Side-chain substitutions in a minibinder against the phosphatase yihX

A tyrosine stands out from a surface helix of the Bacteroidales phosphatase yihX, with a second tyrosine beside it and acidic side chains on either hand. This patch is the site for a 66-residue helical minibinder. Every structure described here, and every effect on binding, is computed rather than measured.

Target sequence: MAVKNIMFDLGGVLVTLDLHRFIECFKEKGMPDVGDLIDPYEQKGFLQELETGKIDRESFRRKLSEYAGRELSDEDTTYILTGFTQDVPQYKLDYITELRKTYNVYVLSNTNPIVMDWFESDAFSPAGRPLSDYCEKVYTSFEIGVAKPDPDIFYYVEADARILPWETLFVDDGARNIETAAALGWHTLLVQNGEDWRNAVNETLRSLTQS

Starting binder sequence: SHAANKALKTAIRMLRRFKTTEQIVGFLPIQAPNGVAVPVFFEAVERAGLSRKDRDAGRAILRQHQ

Predicted complex (target, then binder):
């Protein structure tokens, strides 16, 4: 079965995440203990609600203000949520541009509308282009209403993009996300946040083509 | 069977989530690629609360895979 499609995660794959910086952003806004909201593998509480579309950005700001014990501005919420992204490495975006000569490339992200306003702007890449310029489609948890590793998000993108699991390579830094995709018949590659995975993707694609 | 009941529940849940007819038409053949589970997906189309248009589209694509 020839691979036709590649589905990339965003956080930890196309953009480099900094959890310590993220926590520091909360501290700077008066929230030194955020264990109820964030987890390296899974968001909790009202951040999870924002990232599955159960609440909007204004409701999130109000809930975060209650959590902090003080009124936070829209700028405060933007500062905090965009603070998770350390780097958007152009070399990975250049590589995806090359891949698209052969493959349909998609993005599947557990994310929120506040950070996506940035990523869908010209400020996203060092080259001055939005994320959507680099792929066929960006799939987000908050628009679909469910997040990885729930299998329903994979069923949704399969149906919407008309892609077959056995023709698709999923590249993600979350072990549980990889486990779910593999159980559904997707080809998978587990990578690490900050890794230059270009050689690993090349090797995986060559291996699947020769099978 | 347990597998058939799980497939039915999943199909109903996904059909209720979809926003377009195109998503329904894309979903049903992927879930039953060889046609073995087609009766389960016919039942899901009937039970998901779809519009007449979407039910008709679902029935039509499933007939092609029988």
């Amino acid at each position: 079965m020839a691979v036709k499609n590649i589905m990339f995660d965003l956080g930890g794959v196309l953009v480099t995440l900094d959890l310590h910086r993220f926590i520091e952003c909360f501290k700077e806004k008066g929230m030194p203990d955020v264990g109820d909201l964030i987890d390296p593998y899974e968001q909790k509480g009202f951040l999870q609600e924002l990232e599955t579309g159960k609440i909007d950005r204004e409701s999130f700001r109000r809930k975060l203000s209650e959590y902090a014990g003080r009124e936070l501005s829209d700028e405060d919420t933007t500062y905090i949520l965009t603070g998770f992204t350390q780097d958007v490495p152009q070399y990975k975006l250049d590589y995806i541009t090359e891949l698209r000569k052969t493959y349909n490339v998609y993005v599947l992200s557990n994310t929120n509308p506040i950070v996506m306003d940035w990523f869908e702007s010209d400020a996203f890449s060092p080259a001055g282009r939005p994320l959507s310029d680099y792929c066929e489609k960006v799939y987000t948890s908050f628009e679909i209403g469910v997040a990885k590793p729930d299998p329903d998000i994979f069923y949704y993108v399969e149906a919407d993009a008309r892609i077959l699991p056995w023709e698709t390579l999923f590249v993600d830094d979350g072990a549980r996300n990889i486990e779910t995709a593999a159980a559904l018949g997707w080809h998978t590659l587990l990578v690490q946040n900050g890794e230059d995975w270009r050689n690993a993707v090349n090797e995986t694609l060559r291996s699947l083509t020769q099978s | 069977s347990h597998a058939a009941n799980k497939a039915l529940k999943t199909a109903i849940r996904m059909l209720r989530r979809f926003k377009t007819t195109e998503q329904i038409v894309g979903f049903l053949p992927i879930q039953a690629p060889n046609g073995v589970a087609v009766p389960v997906f016919f039942e899901a189309v009937e039970r998901a609360g779809l519009s007449r248009k979407d039910r008709d589209a679902g029935r039509a694509i499933l007939r092609q895979h029988q």

The tyrosine is the target's Y155, and it shares its helix with D152, Y156, E158, A159 and D160. To one side lies the target's stretch from E143 to V146, and to the other a loop running from R162 to W166. In the starting model, the binder meets this surface with helix 1, helix 2 and the loop between them. Each variant is compared with the baseline, meaning the best design so far, which at first is the starting binder.

Variant 1. The substitution M14->R replaces a methionine in binder helix 1 that rests against the target's D152, Y155 and Y156. The variant is predicted to bind far worse, and M14 stays. The binder can no longer be placed reliably on the target, so there are no new contacts to interpret. An arginine might seem a good partner for D152, but this position also lies against the tyrosines. A charged group probably gives up too much contact with water there, whereas methionine is nonpolar and easily buried.

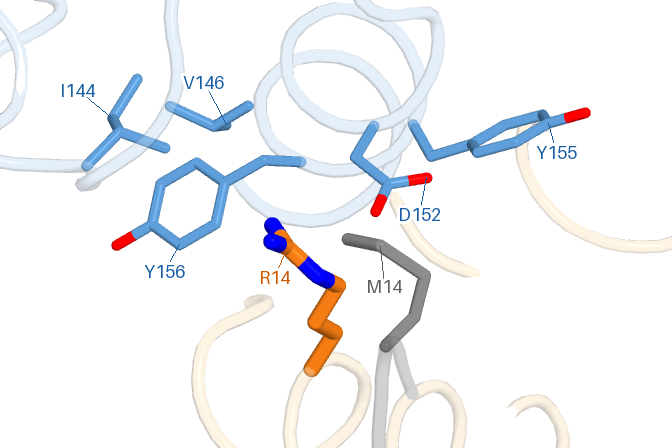
M14->R laid onto the baseline's pose near target I144, V146, D152, Y155 and Y156, with the old side chain in gray, the new one in orange and target residues in blue. Only one of the repeated predictions is pictured each time, with dashes for its possible hydrogen bonds; the text goes by what most predictions agree on, which may be fewer bonds.

Variant 2. In binder helix 2, P33->L changes a proline that has no consistent contact with the target. The predicted effect is positive, and L33 enters the baseline. The leucine lies against the target's W166, whose broad indole ring suits a branched hydrocarbon. That added contact is the likely source of the gain, although removing a proline may also help the helix.

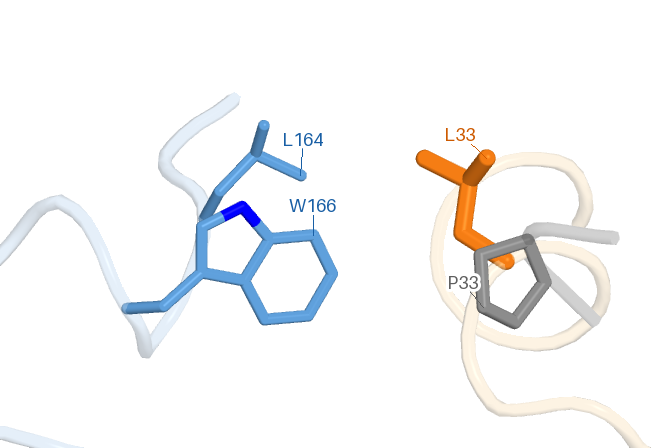
P33->L, shown with target L164 and W166.

Variant 3. Next along binder helix 2, N34->G removes an asparagine side chain that only grazes the target's W166. This is predicted to be very damaging, and the baseline is unchanged. The modelled complex becomes uncertain. So light a contact hardly explains so large a loss, and the cause may lie in the backbone: glycine is flexible, and placing it next to the binder's G35 could loosen this part of the helix.

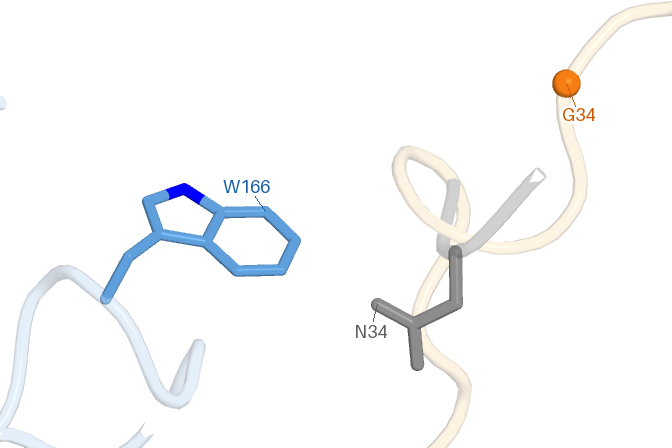
N34->G superimposed on the baseline's pose, beside target W166.

Variant 4. T10->N alters a threonine in binder helix 1 that sits against the target's Y155. Predicted binding is much worse, so the threonine is kept. No dependable arrangement of the two proteins emerges. The residues are similar in size, but threonine offers a methyl group to the aromatic ring, and the more polar amide of asparagine is probably a poor replacement for it.

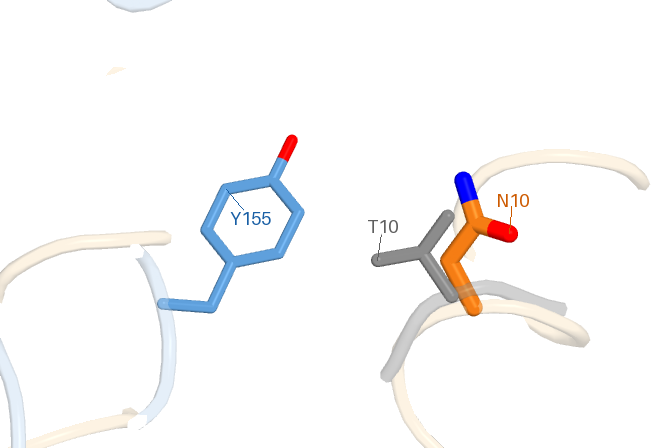
T10->N, shown with target Y155.

Variant 5. The substitution R17->H acts on an arginine in binder helix 1 that hydrogen-bonds to the backbone of the target's I144 and lies along V146 and Y156. Its predicted effect is strongly negative, and it is not carried forward. Where the variant would sit is unclear. Arginine combines a long stem with a hydrogen-bond donor at the tip, and histidine is probably too short to cover the same surface and reach the backbone.

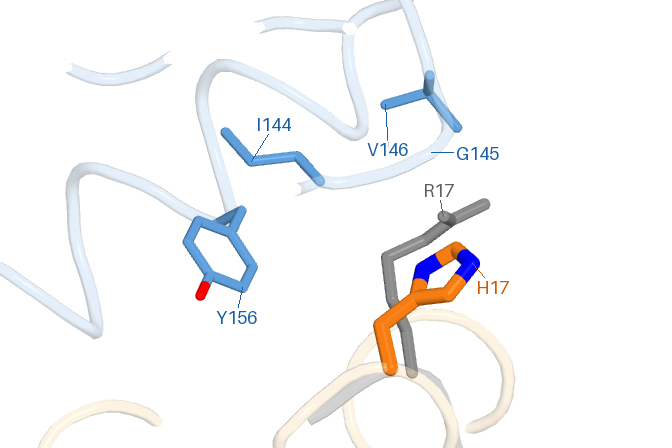
R17->H among target I144, G145, V146 and Y156.

Variant 6. I61->R falls in binder helix 4, where the isoleucine makes no lasting contact with the target. The variant is predicted to bind far worse, and I61 remains. The arginine makes no lasting contact either, so the interface does not explain the result. One possibility is that the isoleucine helps hold the binder's helices together and that a charge disturbs their packing.

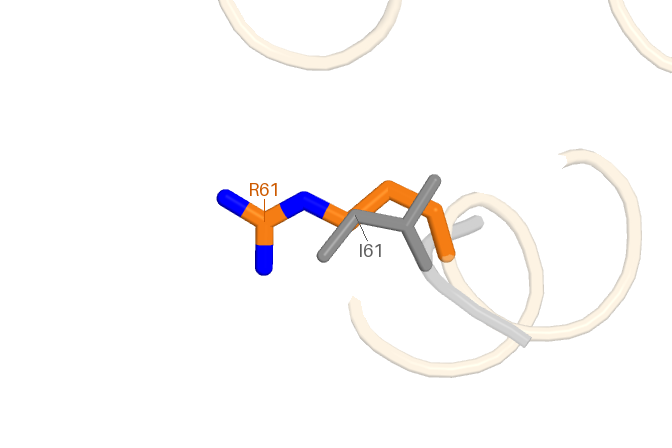
I61->R, with no target residue near enough to be drawn.

Variant 7. Back in binder helix 1, R13->E reverses the charge of an arginine that touches the target's D152 and forms a salt bridge with it. The reversal is predicted to be highly damaging, and the baseline keeps R13. The calculation gives no trustworthy placement for the binder. The likely reason is electrostatic, since glutamate both removes the salt bridge and brings a negative charge up to the aspartate.

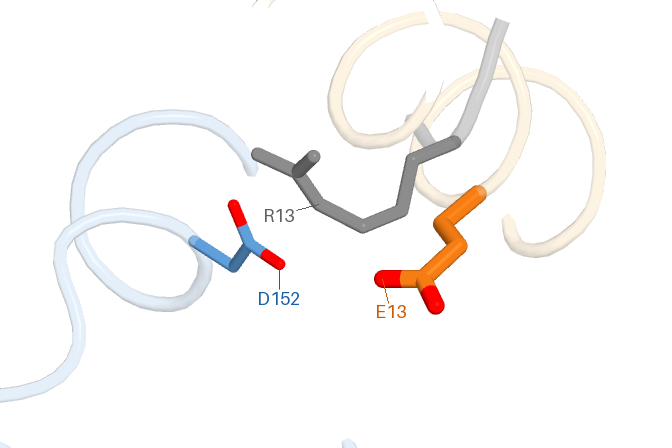
R13->E, shown with target D152.

Variant 8. Q23->R replaces a glutamine in binder helix 2 that fits against the target's Y156 and D160 and hydrogen-bonds to both. Here the predicted effect is large and negative, and Q23 is retained. The binder's position on the target is left unresolved. Arginine could in principle pair with D160, but it is longer and its side chain only donates hydrogen bonds. Glutamine can both donate and accept, and its fit probably matters more than an opposite charge would.

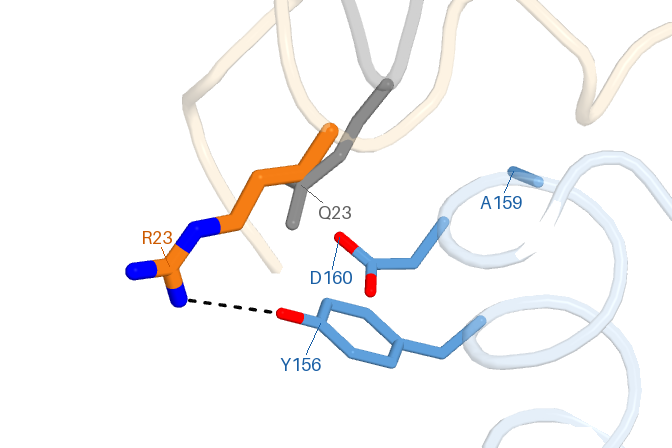
Q23->R beside target Y156, A159 and D160.

Variant 9. In the loop between binder helices 1 and 2, K19->G removes a lysine that hydrogen-bonds to the backbone of the target's E143. This variant is predicted to bind much worse and is set aside. Its complex is too uncertain for contacts to be read. Loss of the hydrogen bond may be responsible, as may a floppier loop between the contacting helices, and this substitution cannot separate the two.

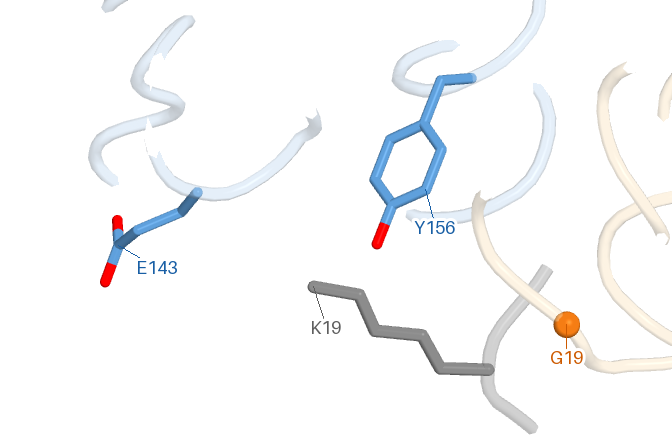
K19->G overlaid on the baseline's pose, with target E143 and Y156.

Variant 10. M14->F puts an aromatic ring in place of the binder methionine that contacts the target's D152, Y155 and Y156. It is predicted to be severely damaging, and M14 again stays. As with arginine, no convincing complex forms in the model. Phenylalanine is nonpolar, so charge cannot account for both results. Together they suggest a closely fitted space that takes a slim, flexible, uncharged chain and has little room for a broad, flat group.

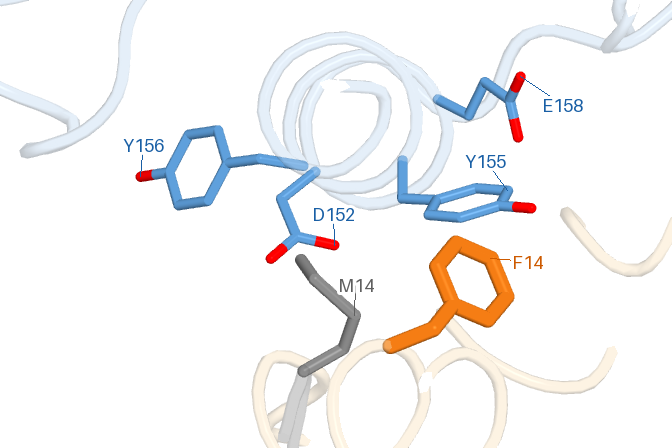
M14->F among target D152, Y155, Y156 and E158.

Variant 11. Q31->S shortens a glutamine in binder helix 2 that, in the current baseline, lightly brushes the target's Y155 and E158. Predicted binding falls sharply, and the baseline holds. The variant has no well-defined position on the target. The faint contacts do not explain a loss of this size, though glutamine may shelter the edge of Y155, and it generally favors a helix more than serine does.

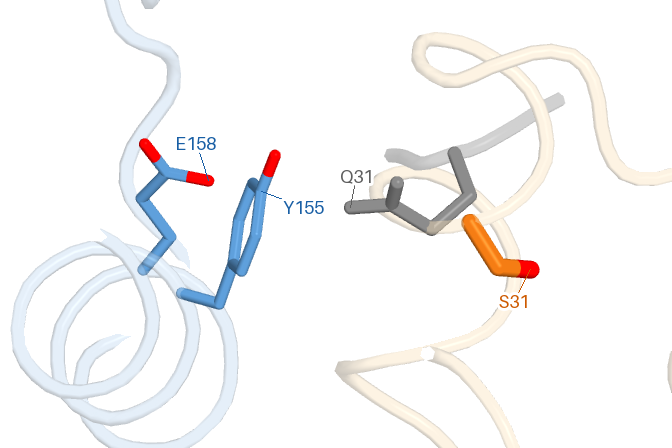
Q31->S, shown with target Y155 and E158.

Variant 12. N34->R lengthens the side chain in binder helix 2 that just skims the target's W166. The variant is predicted to bind far better and becomes the baseline, which now carries L33 and R34. The arginine lies against the target's Y155, forms a salt bridge with E158 and hydrogen-bonds to the backbone of L184. Elsewhere, the binder's I30 loses its contact with target L164. The gain probably comes from reach, as the long side chain finds an aromatic surface, an opposite charge and a backbone acceptor that asparagine does not engage.

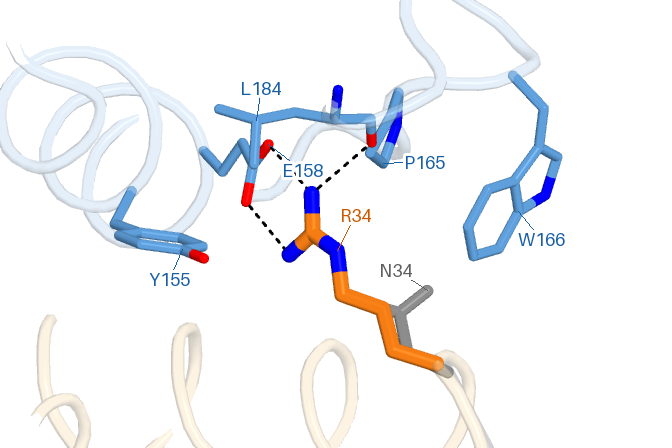
N34->R with target Y155, E158, P165, W166 and L184.

Variant 13. R17->E places an acid where the binder's arginine runs along the target's V146 and Y156 and bonds to the backbone of I144. The predicted effect is strongly negative, so R17 is kept. The model yields no reliable binding arrangement. A charged glutamate cannot donate a hydrogen bond to a backbone carbonyl, and the acidic surroundings may repel it. Taken with the histidine variant, this suggests that the position needs both length and a donor.

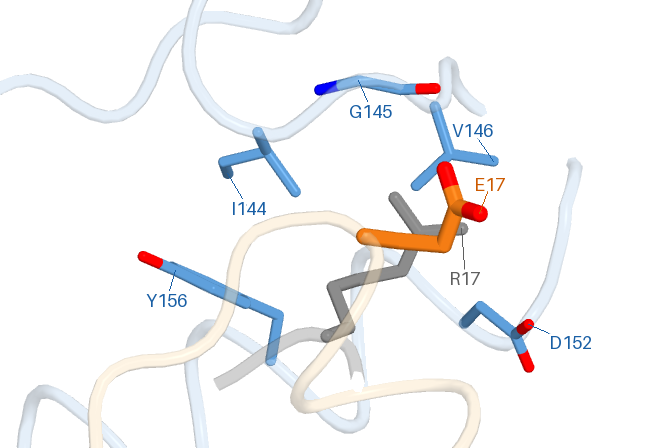
R17->E laid onto the baseline's pose, near target I144, G145, V146, D152 and Y156.

Variant 14. G26->S adds a small side chain in binder helix 2, where glycine makes only glancing contact with the target's A159 and R162. The substitution is predicted to be tolerated, with binding about the same, and the baseline keeps G26. The serine settles against target A159, and binder Q31 gains contact with Y155. Meanwhile binder E22 loses its backbone hydrogen bond to R162, and binder F27 loses contact with A159. These gains and losses appear to cancel.

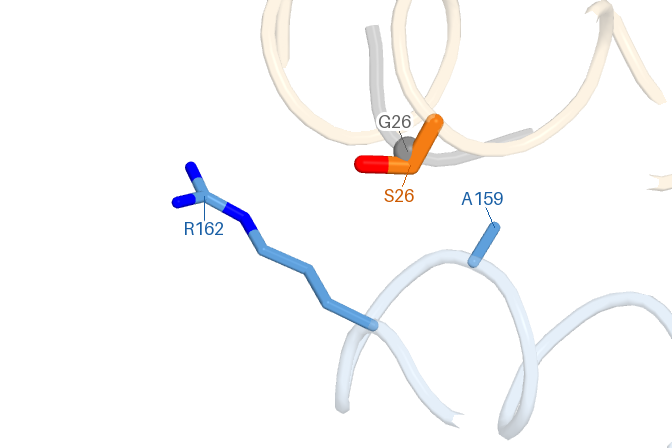
G26->S beside target A159 and R162.

Variant 15. I30->M exchanges a branched side chain in binder helix 2, currently resting on the target's E158, for a longer, unbranched one. The variant is predicted to bind worse, and I30 stays. The methionine contacts the target's L164 and P165 instead of E158. Reaching that loop apparently does not make up for leaving the target helix, perhaps because the stiffer isoleucine fills the nearer space more snugly.

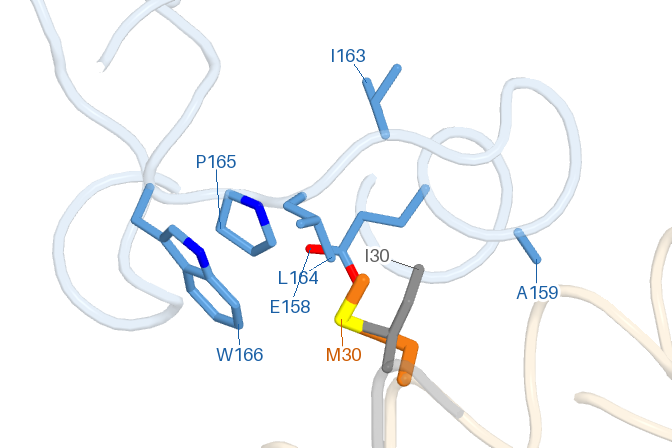
I30->M among target E158, A159, I163, L164, P165 and W166.

Variant 16. In binder helix 3, F41->L replaces a phenylalanine that has no persistent contact with the target. The change is predicted to be advantageous, and L41 joins the baseline. The leucine also stays clear of the target, but the binder's Q31 now rests against Y155. The effect is presumably indirect: a smaller nonpolar residue may let the binder's helices settle so that helix 2 meets the target more closely.

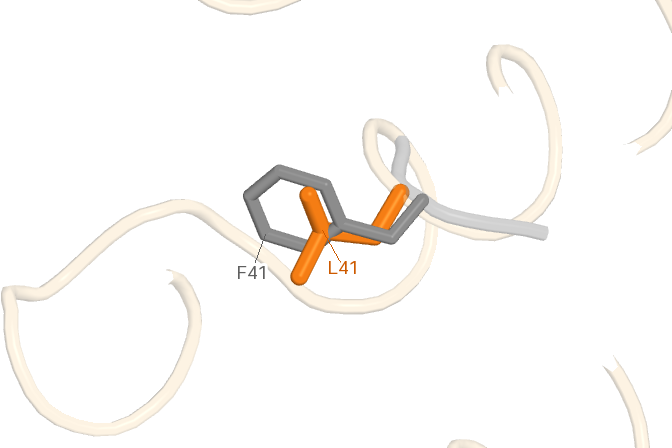
F41->L, with no target residue close enough to appear.

The best design overall carries P33->L, N34->R and F41->L. It is predicted to bind far better than the starting binder, and its interface is modelled with confidence.

Final binder sequence: SHAANKALKTAIRMLRRFKTTEQIVGFLPIQALRGVAVPVLFEAVERAGLSRKDRDAGRAILRQHQ

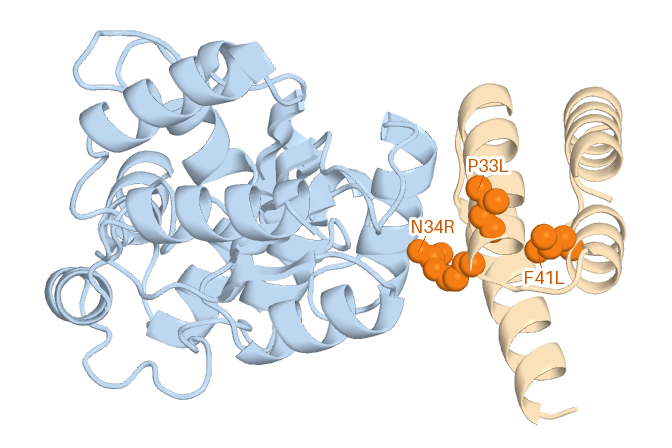
The whole final complex, with the target in pale blue, the binder in pale orange and the side chains that differ from the start as orange spheres.

The predictions favor a binder that covers the target's Y155 and Y156 with closely fitted side chains. At the center, binder position 14 does best with slim, flexible methionine, and position 10 with threonine. The binder's F18 and F27 add aromatic contact with the tyrosines and A159, although neither is varied here. Along helix 2, the preferred residues are a branched isoleucine at 30 against target E158 and L164, a glutamine at 31 against Y155, and a nonpolar leucine at 33 against W166.

Around that center, the predictions favor long side chains that reach the target's acids and exposed backbone. Binder R13 pairs with D152, R34 pairs with E158 and bonds to the backbone of L184, and R17 and K19 bond to the backbone of I144 and E143, respectively. Positive charge does not suit every position, and at 23 the neutral amide of glutamine is the better predicted partner for Y156 and D160. Away from the interface, the models prefer leucine to phenylalanine at binder position 41 and isoleucine to arginine at 61.

The changes to avoid, by these predictions, are acids at binder positions 13 and 17, arginine at 14 or 23, a rigid ring at 14, asparagine at 10, methionine at 30, shorter side chains at 17 or 31, and glycine at 19 or 34.